Nanobody variants against the ribosomal silencing factor RsfS

The target is the bacterial ribosomal silencing factor RsfS.

Target sequence: MRGERLAKKIALIANEKKAHDILVLDLRGLTSFTDYFVICSGMSDRQVEAIVNAISTELKERGCPPLGKEGEESGHWVLVDYGDVVAHVFHYEEREFYHLERLWVDAKRVEVEEISAIEKAS

Starting nanobody, numbered sequentially rather than by an antibody scheme: DVQLVESGGGLVQAGGSLRLSCAASGFTFSDYIMYWGRQAPGKGREWVSGITERPGNWAYASSVKGRFTISRDNAKNTLYLQMNNLKPEDTALYYCAKANSVLGGKMDYWGQGTQVTVSS

All the structures and binding outcomes described here come from computation, and none has been measured.

The first trial makes the edit E53D, and the resulting binder is predicted to roughly match the starting design. In CDR2, binder Glu53 hydrogen-bonds to target Thr31 and rests against target Phe33. Aspartate keeps both contacts with a side chain one carbon shorter, so the extra reach of glutamate seems unnecessary. The starting design remains the incumbent, the best design so far and the one on which the next edit is made.

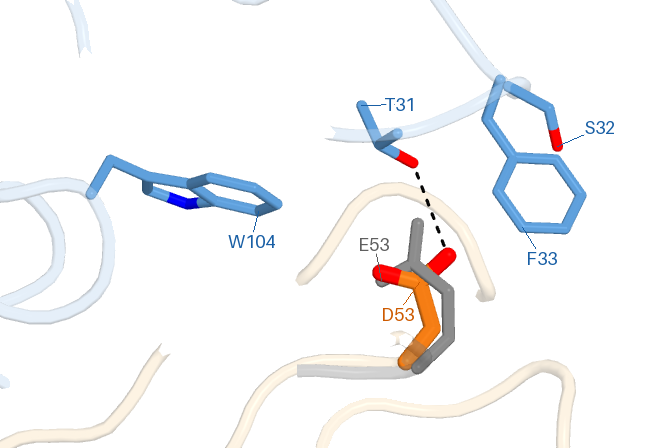
E53D beside target Thr31 and Phe33, with the old side chain in gray, the new one in orange and target residues in blue. Each close-up shows one of several predicted models, with close polar atoms joined by dashes; only those that persist from model to model count as bonds in the text.

With R54K, the binder is expected to be comparable to the incumbent. Arg54, also in CDR2, lies against target Leu30 and Thr31. Lysine preserves the positive charge and the contact with Thr31 but lets go of Leu30, apparently at little cost. Arg54 stays.

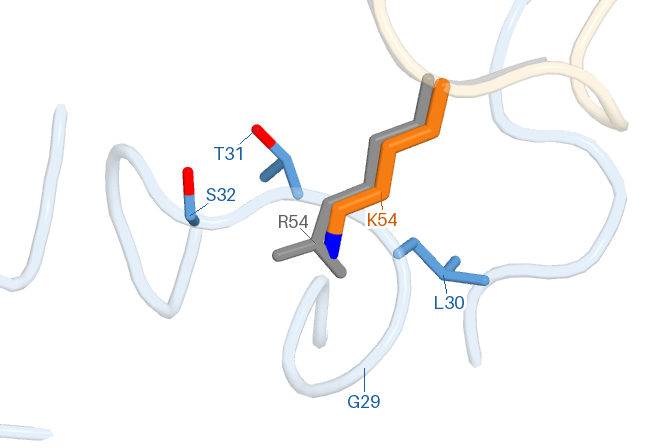
R54K beside the target loop from Gly29 to Ser32.

The model suggests that N100L leaves affinity about where it was. Asn100 in CDR3 only grazes target Glu70, whereas leucine settles against it. A hydrocarbon side chain cannot hydrogen-bond to a carboxylate, however, and binder Leu103 loses its contacts with target Phe33 and Leu79. Gain and loss may cancel, and the edit is not kept.

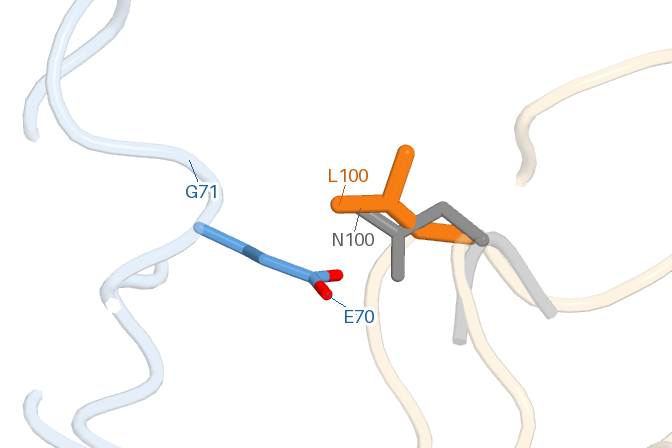
N100L with target Glu70 and Gly71.

If K106A is made, the incumbent is predicted to be outperformed. Lys106 in CDR3 leans on target Trp77 and Tyr98, while alanine in this structure touches only Trp77. Since no contact is gained, the contacts alone do not explain the improvement. One possibility is that a long, flexible, charged side chain is costly to hold against these aromatic rings, a cost that a methyl group avoids. K106A is carried forward.

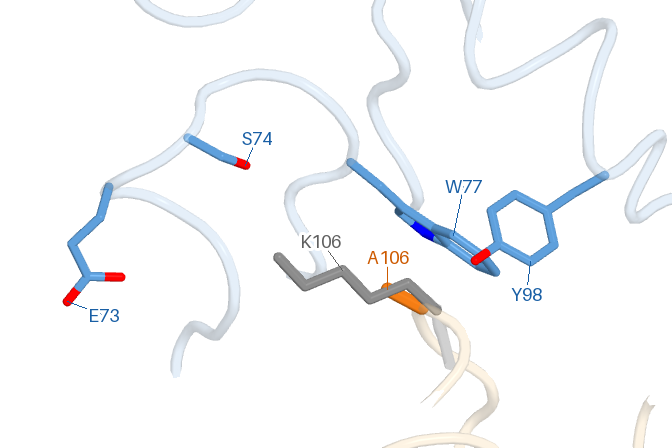
K106A with target Trp77 and Tyr98.

The binder with L103W is predicted to be far weaker than the incumbent. Binder Leu103 in CDR3 nestles among target Phe33, Leu79, Asp81 and Val86, a mostly hydrophobic patch. With tryptophan there, the nanobody cannot be placed reliably on the target, so there are no new contacts to inspect. The indole ring is probably too large for a space that suits leucine, and Leu103 stays.

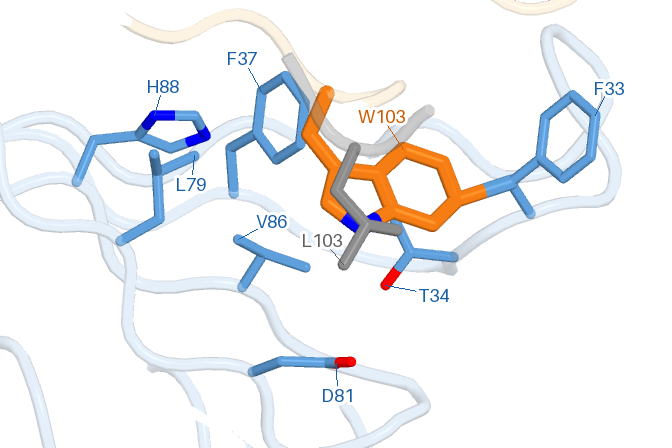
L103W among target Phe33, Leu79, Asp81 and Val86.

For N100S, the model suggests higher affinity than before. Where binder Asn100 scarcely meets target Glu70, serine forms a hydrogen bond to it. A hydroxyl is a good donor to a carboxylate, which may be why serine helps where the nonpolar contact of leucine does not. N100S joins K106A in the incumbent.

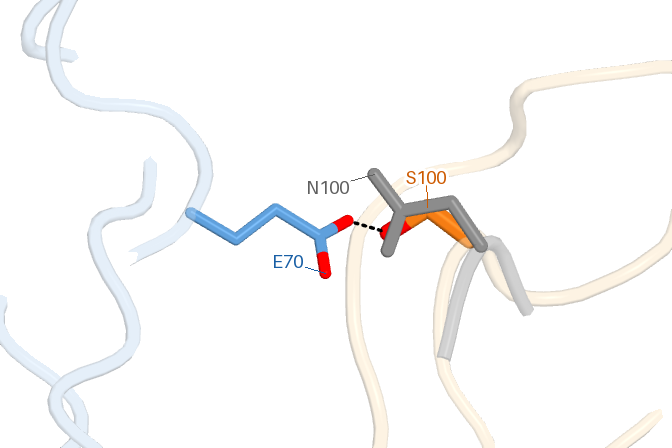
N100S beside target Glu70.

If G105K goes ahead, the incumbent is expected to remain the better binder by far. Gly105 in CDR3 makes only glancing contact with target Trp77 and Leu79, yet the lysine variant yields no dependable binding arrangement. A residue can matter while touching very little: glycine fits where a side chain would not, and it allows backbone angles that strain other residues. Either could apply here, and the edit is dropped.

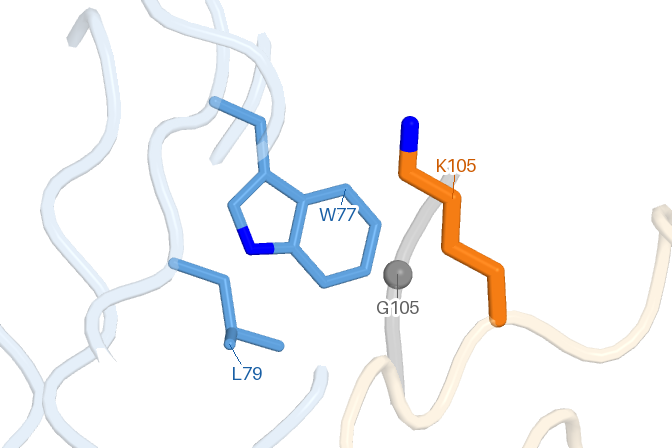
G105K with target Trp77 and Leu79.

With G105S, the binder is again predicted to be much weaker than the incumbent. Serine is a small addition beside target Trp77 and Leu79, but even this leaves the complex without a trustworthy structure. The length and charge of lysine are therefore unlikely to be the whole problem, and the position seems to need glycine itself. Gly105 is retained.

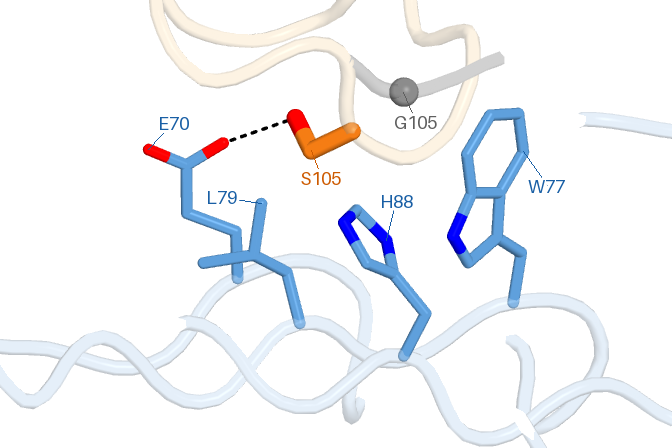
G105S with target Glu70, Trp77, Leu79 and His88.

The model suggests that R54K/S101Q/L103V leaves affinity far lower than before. In the current incumbent, binder Arg54 hydrogen-bonds to the backbone of target Gly29 and touches Leu30, whereas lysine merely brushes target Ser32. Binder Ser101 has little contact with the target, and glutamine adds packing and a hydrogen bond to target Glu70. The shorter Val103 touches target Leu79 and Val86 but gives up leucine's contacts with Phe33 and Asp81. Elsewhere, binder Tyr60 gains a backbone hydrogen bond to target Arg102, and binder Met107 parts from target Phe97.

An underfilled hydrophobic patch is a plausible cause, especially as R54K alone makes little difference in the starting design. The trial cannot separate the edits, though, and none is kept.

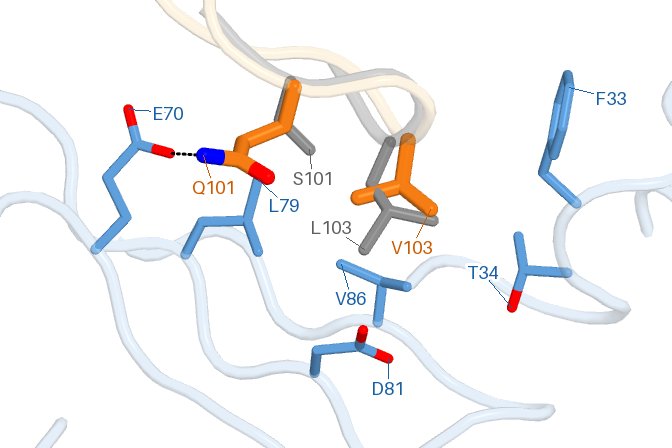
L103V and S101Q with target Phe33, Glu70, Leu79, Asp81 and Val86.

If D31T/T52F/G105P is made, the incumbent is predicted to stay well ahead. Binder Asp31 in CDR1 ordinarily lies against target Phe33, binder Thr52 in CDR2 against target Leu103 and Trp104, and binder Gly105 near target Trp77 and Leu79. The variant has no reliable placement for comparison. Losing the glycine is a natural suspect after the single edits there, although a phenyl ring at position 52 could also crowd the interface. The set is discarded.

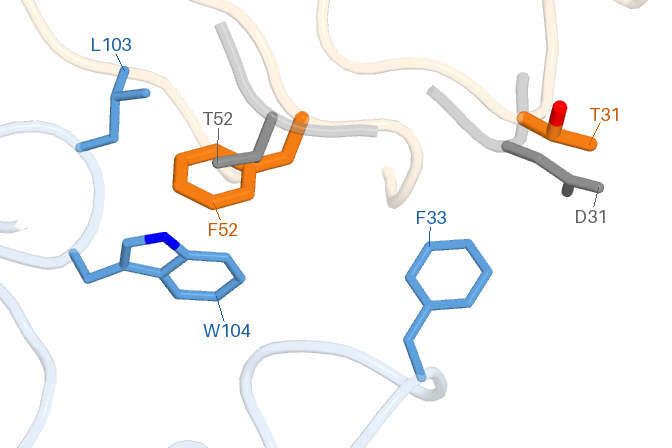
T52F and D31T with target Phe33, Leu103 and Trp104.

The binder with M107P is computed to be far weaker than the incumbent. Met107 in CDR3 contacts target Phe97 and Tyr98 and makes a backbone hydrogen bond to Tyr98. Proline keeps only the packing against Tyr98, and neighboring binder Ala106 loses the contact it has with that ring in the incumbent. Proline lacks an amide hydrogen and restricts the backbone, either of which could account for the missing bond. Met107 stays.

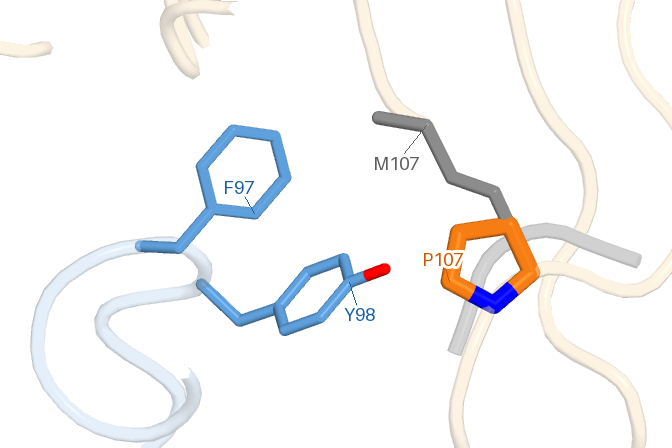
M107P with target Phe97 and Tyr98.

For A106L, the modelled affinity is much lower than before. Leucine touches target Trp77 and Tyr98 just as alanine does, but binder Trp47, in the framework, loses contact with Tyr98. The larger side chain may disturb how the nanobody sits around that ring. With both lysine and leucine behind alanine, position 106 appears to prefer something compact, and the edit is set aside.

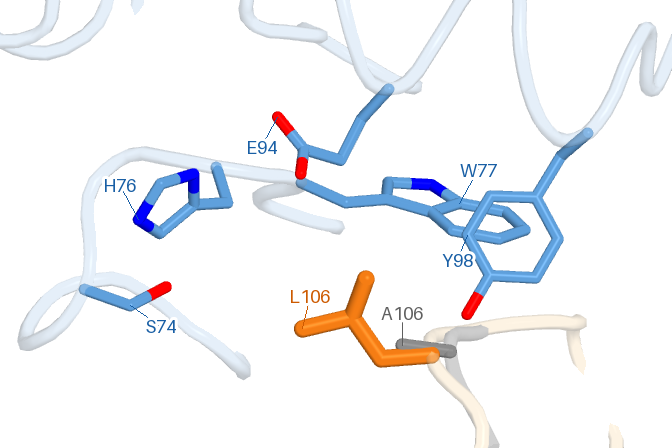
A106L with target Trp77, Glu94 and Tyr98.

If G105R goes ahead, the incumbent is expected to be much the stronger binder. Arginine replaces a glycine that only skims target Trp77 and Leu79, and no credible complex emerges. Although arginine can stack on tryptophan, the result follows those for lysine and serine, pointing again to limited room or a required backbone shape. Gly105 remains.

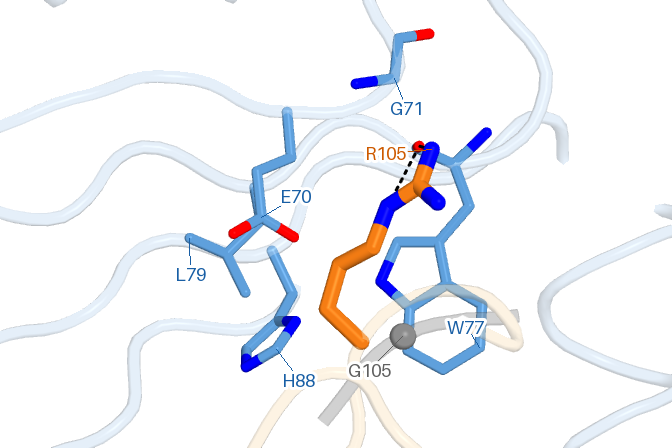
G105R with target Glu70, Trp77, Leu79 and His88.

With T52S, the binder is predicted to be weaker than the incumbent. Serine still touches target Leu103 and Trp104, but it lacks the methyl group of threonine, which probably gives a snugger fit against these hydrophobic residues. Binder Ala59 also loses contact with target Leu103. A new backbone hydrogen bond from binder Tyr60 to target Arg102 apparently does not compensate, and Thr52 is kept.

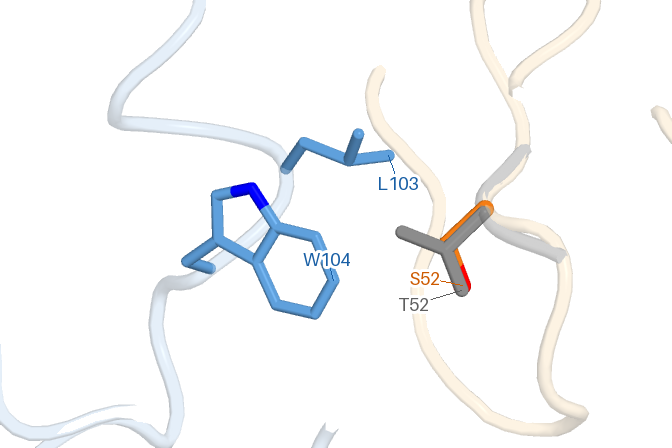
T52S with target Leu103 and Trp104.

The model suggests that D31T leaves affinity essentially unchanged. Aspartate and threonine both rest on target Phe33, so this contact does not seem to need a negative charge. The result also makes D31T an unlikely cause of the large drop with D31T/T52F/G105P. The incumbent keeps Asp31.

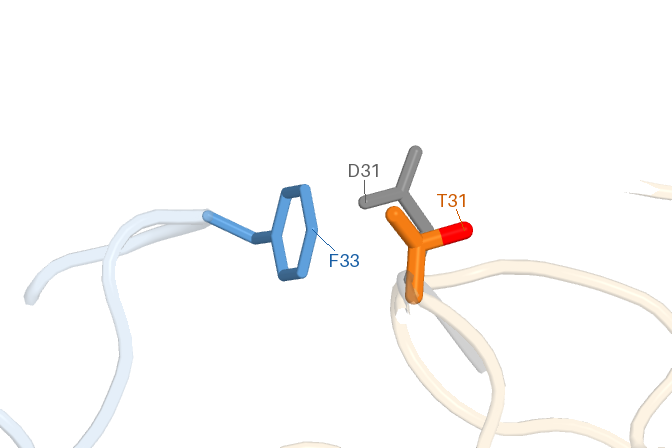
D31T beside target Phe33.

If L103R is made, the incumbent is predicted to be the far better binder. Binder Leu103 contacts target Phe33, Asp81 and Val86, while the arginine variant cannot be positioned with any confidence. A salt bridge to Asp81 might look possible, but the surroundings are largely nonpolar, and burying a long, charged side chain there is probably costly. Leucine stays.

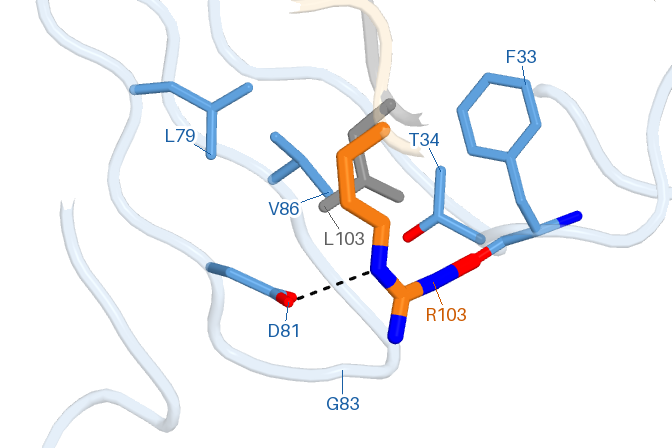
L103R among target Phe33, Leu79, Asp81 and Val86.

The binder with I51M/W58A/A106P is predicted to be stronger than the incumbent. The CDR2 positions stay at the fringe of the interface before and after, with residue 51 just reaching target Leu103 and residue 58 just reaching target Arg102 and Leu103. Pro106 keeps alanine's contacts with target Trp77 and Tyr98. Elsewhere, binder Ile33 gains contact with target Trp104, and binder Leu103 gains a backbone hydrogen bond to target His88. Binder Arg54 trades its bond to target Gly29 for contact with Thr31, binder Ser100 loses its bond to target Glu70, and binder Met107 leaves target Phe97.

Proline is compact and may steady CDR3 in a favorable shape, but no variant isolates it, so the gain belongs to the three edits together. All are carried forward.

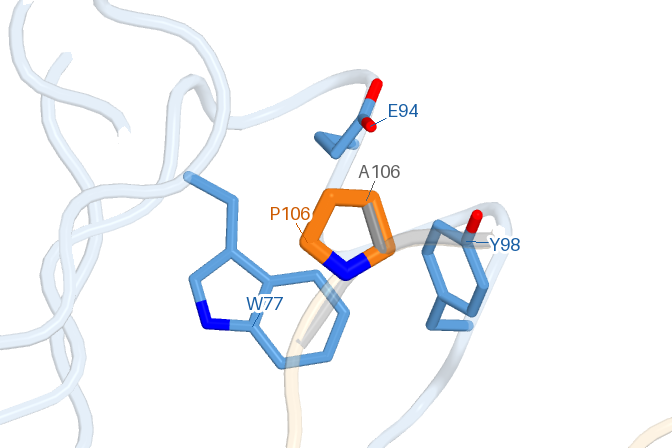
A106P with target Trp77, Glu94 and Tyr98.

The best design overall is I51M/W58A/N100S/K106P relative to the start, and it is predicted to bind far better than the starting nanobody, with a confidently modelled interface.

Final sequence: DVQLVESGGGLVQAGGSLRLSCAASGFTFSDYIMYWGRQAPGKGREWVSGMTERPGNAAYASSVKGRFTISRDNAKNTLYLQMNNLKPEDTALYYCAKASSVLGGPMDYWGQGTQVTVSS

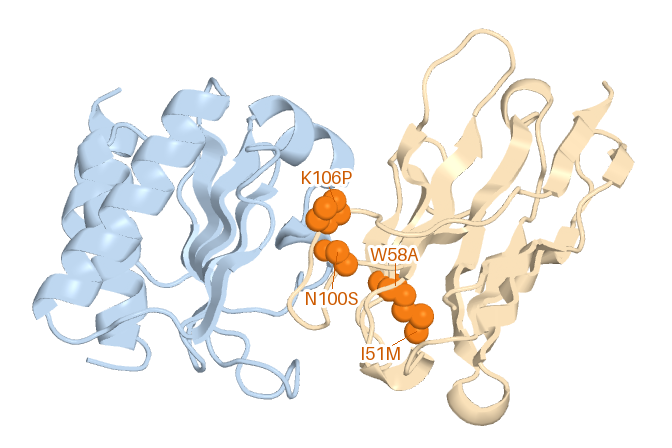
The whole final complex, with the target in pale blue, the binder in pale orange and the side chains that differ from the start as orange spheres.

Against RsfS, the predictions favor a closely fitted CDR3. Binder position 103 does best with leucine on the patch formed by target Phe33, Leu79, Asp81 and Val86, and position 105 with glycine. Position 106 favors a compact residue against target Trp77 and Tyr98, either alanine or, alongside I51M/W58A, proline. Binder Met107 supplies packing and a backbone hydrogen bond to target Tyr98, which binder Tyr35 and Trp47 also contact. Small, polar serine is favored at position 100, although its bond to target Glu70 is absent from the final model.

Outside CDR3, binder Ile33 and Thr52 cover target Leu103 and Trp104, with threonine preferred to serine at 52. Binder positions 31, 53 and 54, along the target loop containing Thr31 and Phe33, each tolerate the modest polar swap tried. The predictions argue against tryptophan or arginine at binder position 103, a side chain at 105, a long or bulky residue at 106, and proline at 107.